Our target was a flavodoxin domain-containing protein from Tindallia, with this sequence: MEKKENKRVVVLYKSFYGSTKQYAEWIVEETDGDCFELDKIKAEELQKYDVIVFGGGLYAAGINGMKTFQEIYDQIKEKRIIICAVGLSPVVEKVIHEVMEANVTAEMKGKVNFFLLRGAYDHQKQKFIHKMMMKALAAKIKSKKEEDRTEEDRGILECIQHPVNFMNKESIRPILDSIH

We began from this three-helix minibinder: NNSSNMSDEEAMKYIKKAYEKVKDKPNESAAVEEFVEILLEIFKDDPEMVKFTEALREEYKSLQ

The two are predicted to dock like this:
């Protein structure tokens, strides 16, 4: 039997904008791995992999799909786990800290690798219901004093008015390095 | 609560939860109506948000 030094990689994603799926596909390309939507795979199917990457879209500090991922964590916690959030905020320590505090449990800290990636958003290309949500969020943000608005708030206001694309394929390099 | 403004952060959380409830429904018109009704209930004591929510409903109808 041939033992491979290469790790079997799976990337699970939960995406609203397409950015998270695109990053998942780039990681799969570089690792010769498999890729599934989080909601369409069962934990027992994950047992054959050495490395599990979970990517979710970021709204405020919440990672989409994180609750579903946490529900299966006990079944896969012995695997190498990488979590990445894909959002529109700058990749800075303050944002990374906020996202980790909101999503990574005490049990996961020290066991998982965490990365923040930047995505893209084109408001006019979204489903109407998503556009309604963004407009409602913007209405509440506009009711705040400007000094009370977060960078995430300002990003929401901006992305409704102009398409934004901060995606960068090279941003996956640290994730790839952590796998190998 | 009725006696004080819902915090802006709480309001944004509820908007997002309402969206999550309806986002995957196959009938878009039904999803839009349900989203509107949830927001109207959440913001029943906030006339500005009620007016805004009604405007979103009318915007959808105008595109049909």

The starting site centered on a helical stretch of the target, where Phe128, Ile129, Met132, Met133, Ala136 and Leu137 offered a hydrophobic surface bordered by Lys135, Lys140 and Lys144. Every structure and outcome here was computed rather than measured.

## Mutant 1: F52V

With F52V, predicted engagement of the target was essentially unchanged. Phe52, in the binder's third helix, had rested against the target's Lys135, Ala136 and Ala139. Valine reached only Ala139, suggesting that the ring's other contacts were dispensable. We kept the starting design.

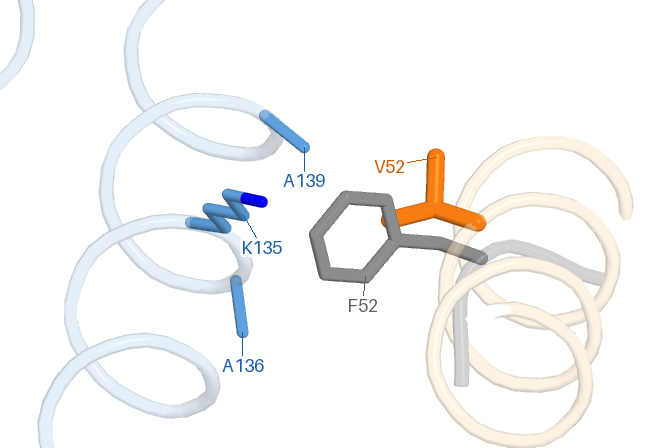
F52V beside the target's Lys135, Ala136 and Ala139, with the old side chain gray, the new one orange and target residues blue. These views use one predicted model apiece and draw its polar contacts as dashes; only those that persist from model to model count as bonds in the text.

## Mutant 2: I15D

Against the starting design, I15D was predicted to bind far worse. Ile15, in the first helix, had nestled against the target's Met133, Ala136 and Leu137. Aspartate gave no reliable pose, probably because burying a charge among nonpolar side chains is costly.

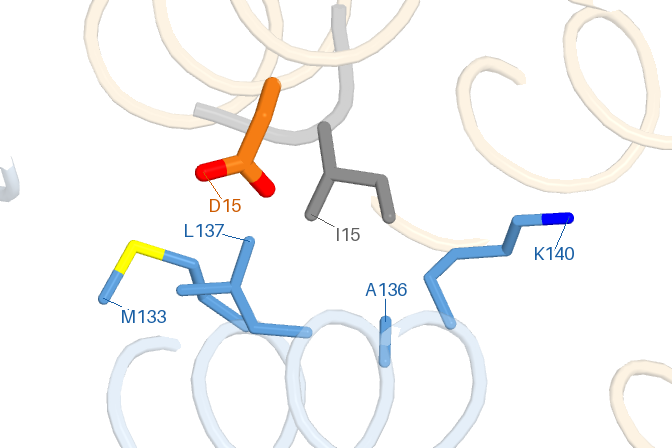
I15D overlaid on the earlier pose, near the target's Met133, Ala136, Leu137 and Lys140.

## Mutant 3: E20A, A30E, I38M

The E20A, A30E, I38M mutant showed about the same predicted binding. None of these positions, in the first two helices, touched the target consistently before or after, which may explain the tolerance. We set it aside.

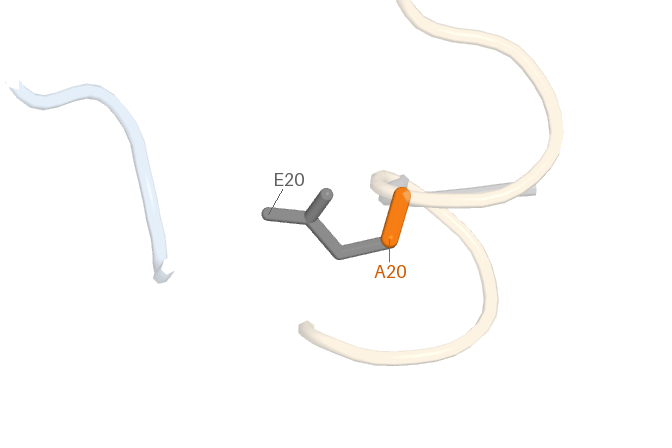
E20A, with the old binder overlaid on the new pose and no target residue close enough to draw.

## Mutant 4: Y19V, F35V, M49W

Together, Y19V, F35V and M49W appeared highly detrimental to predicted binding. The binder's Tyr19 and Phe35 had both covered the target's Ile129 and Met133, while its Met49 lay against Ala139 and Lys140. No credible pose remained. Shrinking two aromatics may have hollowed out the interface, though the bulky tryptophan could also have contributed.

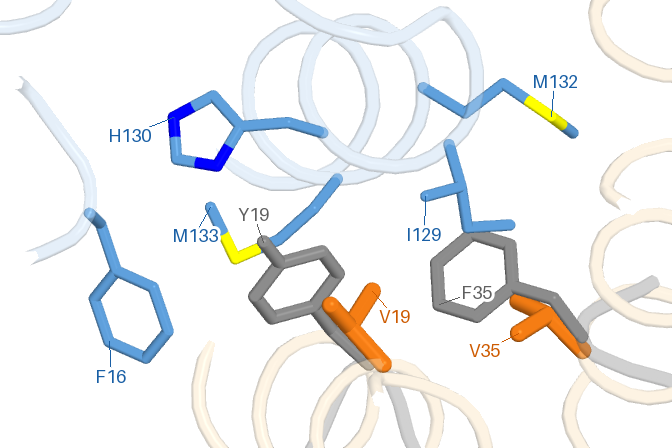
Y19V and F35V overlaid on the earlier pose, near the target's Phe16, Ile129, His130, Met132 and Met133.

## Mutant 5: K23G, A31P, L39M

For K23G, A31P and L39M, the computed verdict was strongly unfavorable. The backbone of the binder's Lys23 had hydrogen-bonded to the target's Lys127, while its Ala31 and Leu39 grazed Ile129 and Ala136, respectively. The mutant could not be placed confidently. Glycine and proline both destabilize helices, so the fold may have suffered.

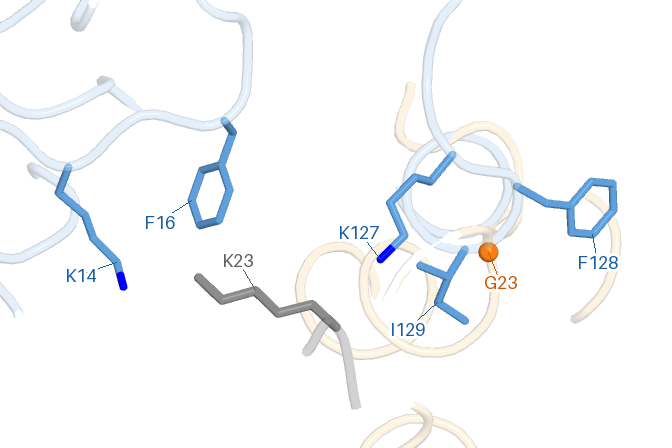
K23G overlaid on the earlier pose, near the target's Lys14, Phe16, Lys127, Phe128 and Ile129.

## Mutant 6: D8P, E20M, K23M

The D8P, E20M, K23M mutant was expected to gain affinity. All three sat in the first helix. Pro8 gave up aspartate's salt bridge to the target's Lys140 but still touched Lys144. Met20 reached the target's Ala61 and Gly62, where glutamate had made no steady contact, and Met23 traded its backbone hydrogen bond for packing against Tyr59, Gly62 and Asn64.

Flexible, nonpolar methionines plausibly suited this target loop, although no substitution was tested alone. We carried all three forward.

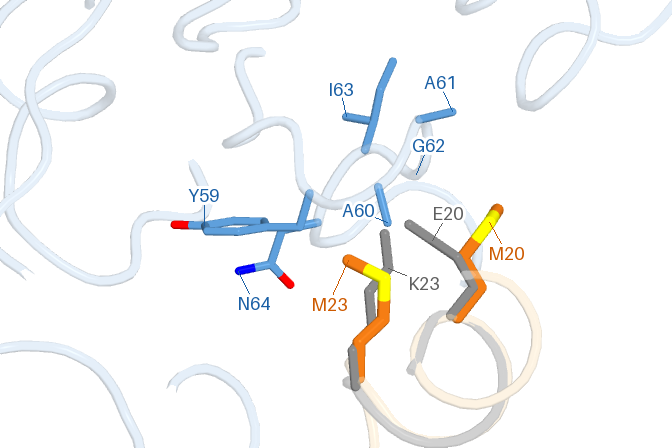
K23M and E20M beside the target's loop from Tyr59 to Asn64, with the old binder overlaid on the new pose.

## Mutant 7: I15L, E28R, E59M

With I15L, E28R and E59M, predicted engagement waned relative to the best design so far. The binder's Leu15 added a contact with the target's Met133, but the pose shifted. Arg28 lost glutamate's hydrogen bond to the target's Phe128 backbone, and Met59 lost the salt bridge to Lys135. Removing two acids facing a lysine-rich surface may have been the cost.

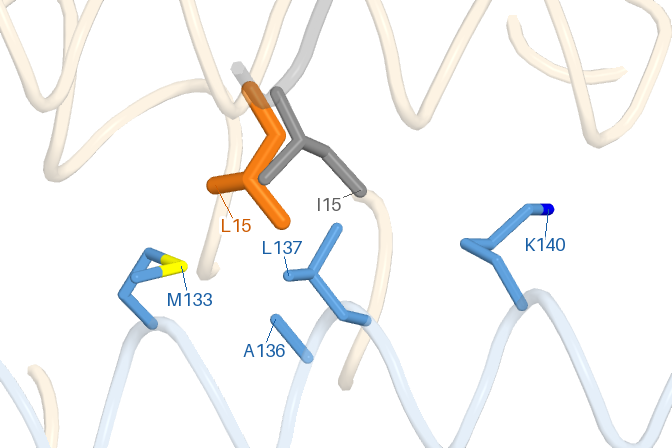
I15L beside the target's Met133, Ala136, Leu137 and Lys140.

## Mutant 8: Y19I

Compared with the best design so far, Y19I was predicted to bind far better. Tyrosine, in the first helix, had touched the target's Tyr59, Ile129 and Met133 and hydrogen-bonded to His130. Isoleucine kept Tyr59 and Met133, and exchanged the others for Ala60 and Leu137. The binder's Glu28 and Ala31 now packed against the target's Ile129.

The compact side chain seemed to fit between the target's loop and helix well enough to outweigh a lost hydrogen bond. This became the best design so far.

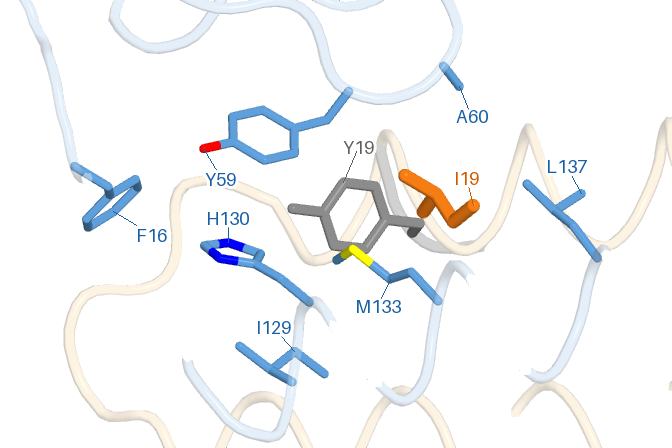
Y19I among the target's Phe16, Tyr59, Ala60, Ile129, His130, Met133 and Leu137.

## Mutant 9: A11Q, M20L, F35I

The A11Q, M20L, F35I mutant showed much poorer predicted binding, with no dependable pose. The binder's Ala11 had sat against the target's Lys140, and its Met20 against the loop. Phe35, in the second helix, had spanned the target's Ile129, Met132, Met133 and Ala136. Losing that broad ring was a plausible cause, though not an isolated one.

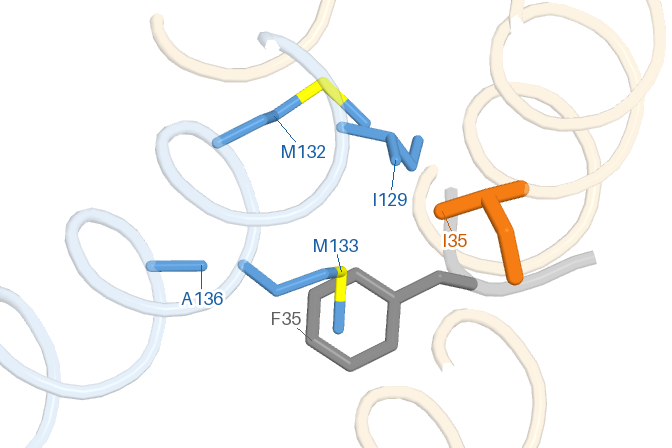
F35I beside the target's Ile129, Met132, Met133 and Ala136.

## Mutant 10: M20Q, M23K, K44R

M20Q, M23K and K44R together appeared very harmful to predicted binding. The two methionines had covered much of the target's loop between Tyr59 and Asn64, and their polar replacements made no lasting contact. The binder adopted a different pose, in which its own loop residue 44, previously unengaged, brushed the target's Ala61 and Gly62. This suggested that nonpolar packing had anchored the earlier orientation.

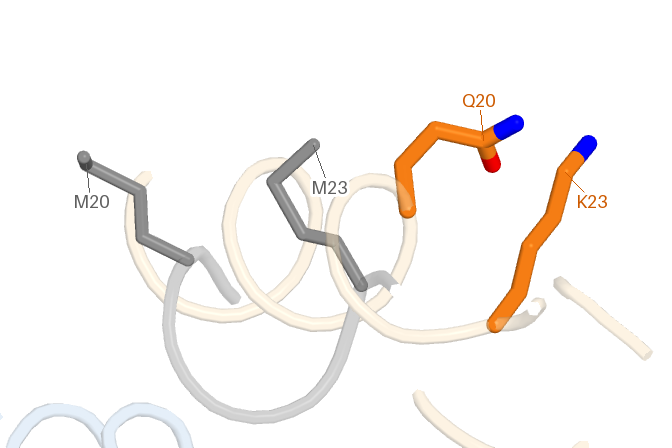
M23K and M20Q, with the old binder overlaid on the new pose and no target residue close enough to draw.

## Mutant 11: E9R, I19L, F35L

Looking at E9R, I19L and F35L, the computed verdict was heavily unfavorable. Arg9 lost glutamate's salt bridge to the target's Lys144. Leu19 retained only the target's Met133, Leu35 let go of Met133 and Ala136, and the pose shifted. Both charge pairing and central packing had eroded, and either could have mattered.

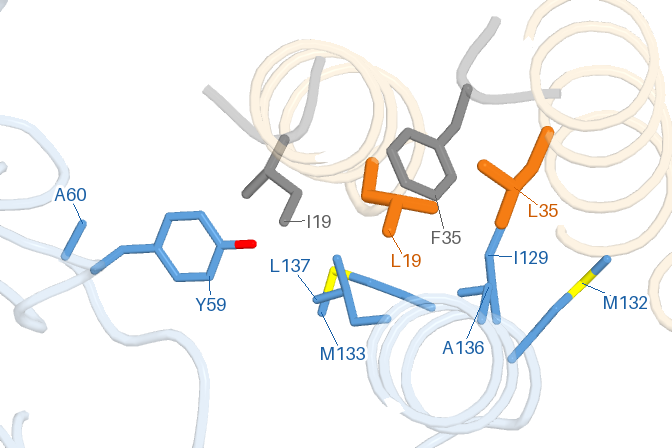
F35L and I19L near the target's Tyr59, Ala60, Ile129, Met132, Met133, Ala136 and Leu137.

## Mutant 12: A31I

The A31I mutant was expected to lose affinity. This second-helix position touched the target's Ile129 with either side chain. However, the binder's Glu28 lost its hydrogen bond to the target's Phe128 backbone, and its Ile19 lost Ala60. The extra bulk probably nudged neighboring contacts apart.

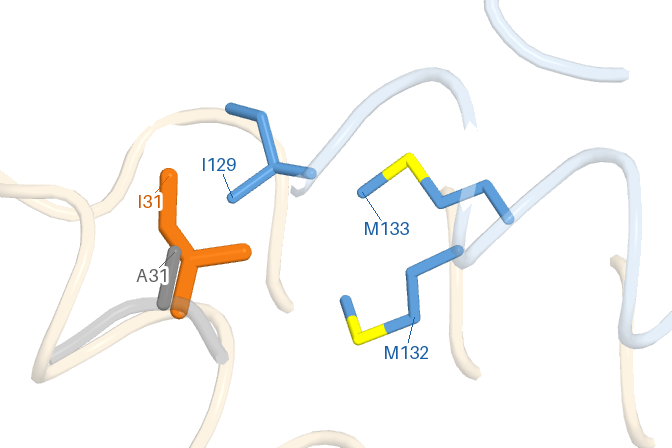
A31I beside the target's Ile129, Met132 and Met133.

## Mutant 13: I19L

With I19L alone, predicted engagement fell sharply. Leucine left the target's Ala60 and Leu137 for Ile129 and His130, much where tyrosine had been, and the binder's Glu28 lost both its hydrogen bonds to the target backbone. Leucine and isoleucine are isomers, so shape evidently mattered beyond hydrophobicity.

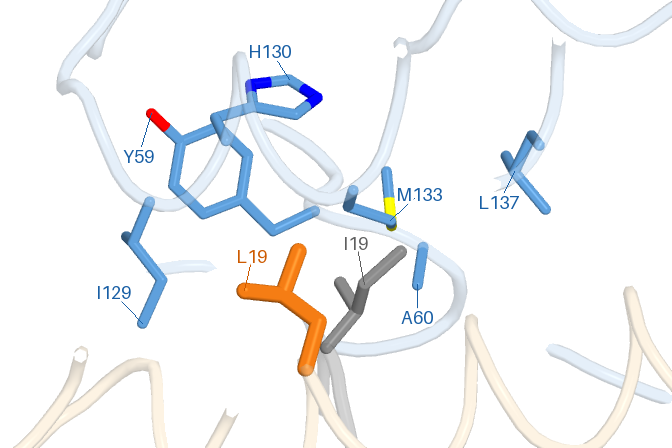
I19L among the target's Tyr59, Ala60, Ile129, His130, Met133 and Leu137.

## Mutant 14: P8V, M12L, I19M

Set against the best design so far, P8V, M12L and I19M were together predicted to bind worse. Val8 and Leu12 both added contact with the target's Lys140, while Met19 kept Ala60, Met133 and Leu137 but lost Tyr59. The binder's Glu9 also came near the target's Asp153. That repulsion or the altered fit at position 19 may have outweighed the new packing.

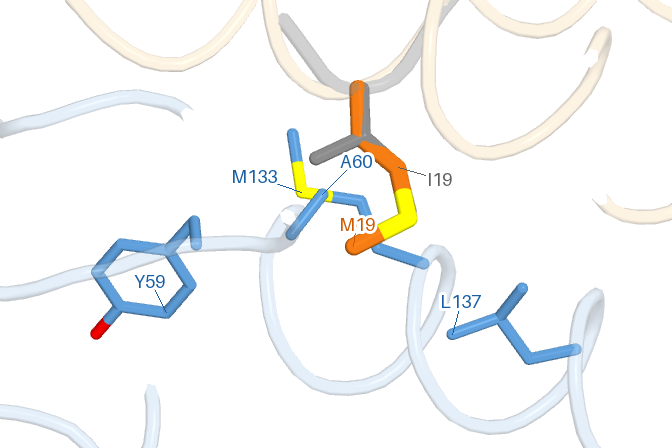
I19M beside the target's Tyr59, Ala60, Met133 and Leu137.

## Mutant 15: F52W

The F52W mutant showed essentially unchanged predicted binding. Tryptophan met the same target residues as phenylalanine, Lys135, Ala136 and Ala139, while the binder's Glu59 lost its salt bridge to Lys135. As with valine earlier, size seemed to matter little here, and we retained phenylalanine.

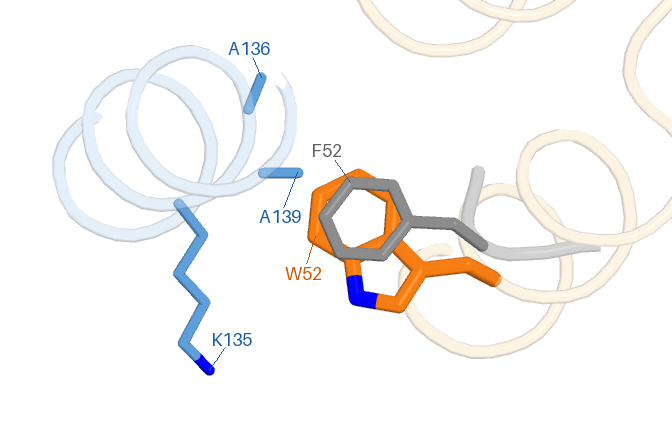
F52W beside the target's Lys135, Ala136 and Ala139.

## Mutant 16: M49D

M49D appeared inconsequential for predicted binding. Methionine, in the third helix, had leaned on the target's Ala139 and Lys140, whereas aspartate formed a salt bridge with Lys140. The exchange seemed roughly even, so we kept methionine.

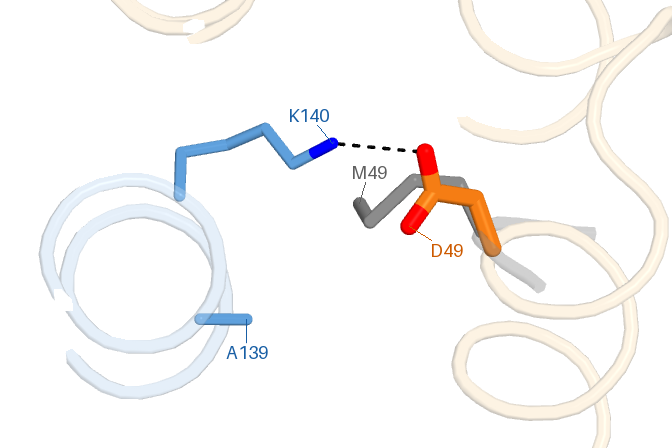
M49D beside the target's Ala139 and Lys140.

The best design overall was mutant 8, carrying D8P, Y19I, E20M and K23M, with a confidently modelled interface and far better predicted binding than the start. Its sequence was: NNSSNMSPEEAMKYIKKAIMKVMDKPNESAAVEEFVEILLEIFKDDPEMVKFTEALREEYKSLQ

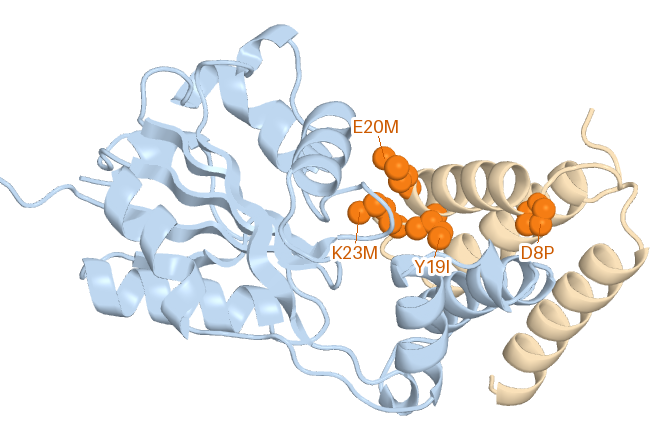
The final complex, with the target pale blue, the binder pale orange and side chains that differ from the start as orange spheres.

So what did this target want? The predictions favored a hydrophobic center: binder Ile19 bridging the target's Tyr59 and Ala60 to Met133 and Leu137, a nonpolar residue at 15, and a small one at 31. They also supported Phe35 over the target's helix and methionines at 20 and 23 along its loop, although those were only changed in combination.

Around that center, the favored design paired binder Glu9 with the target's Lys144 and binder Glu28 with its backbone at Phe128 and Ile129. Binder positions 49 and 52 tolerated the alternatives tried. The predictions argued against aspartate at 15, leucine at 19 and bulk at 31, and more tentatively against polar residues at 20 and 23, smaller side chains at 35, and glycine or proline within the helices at 23 and 31.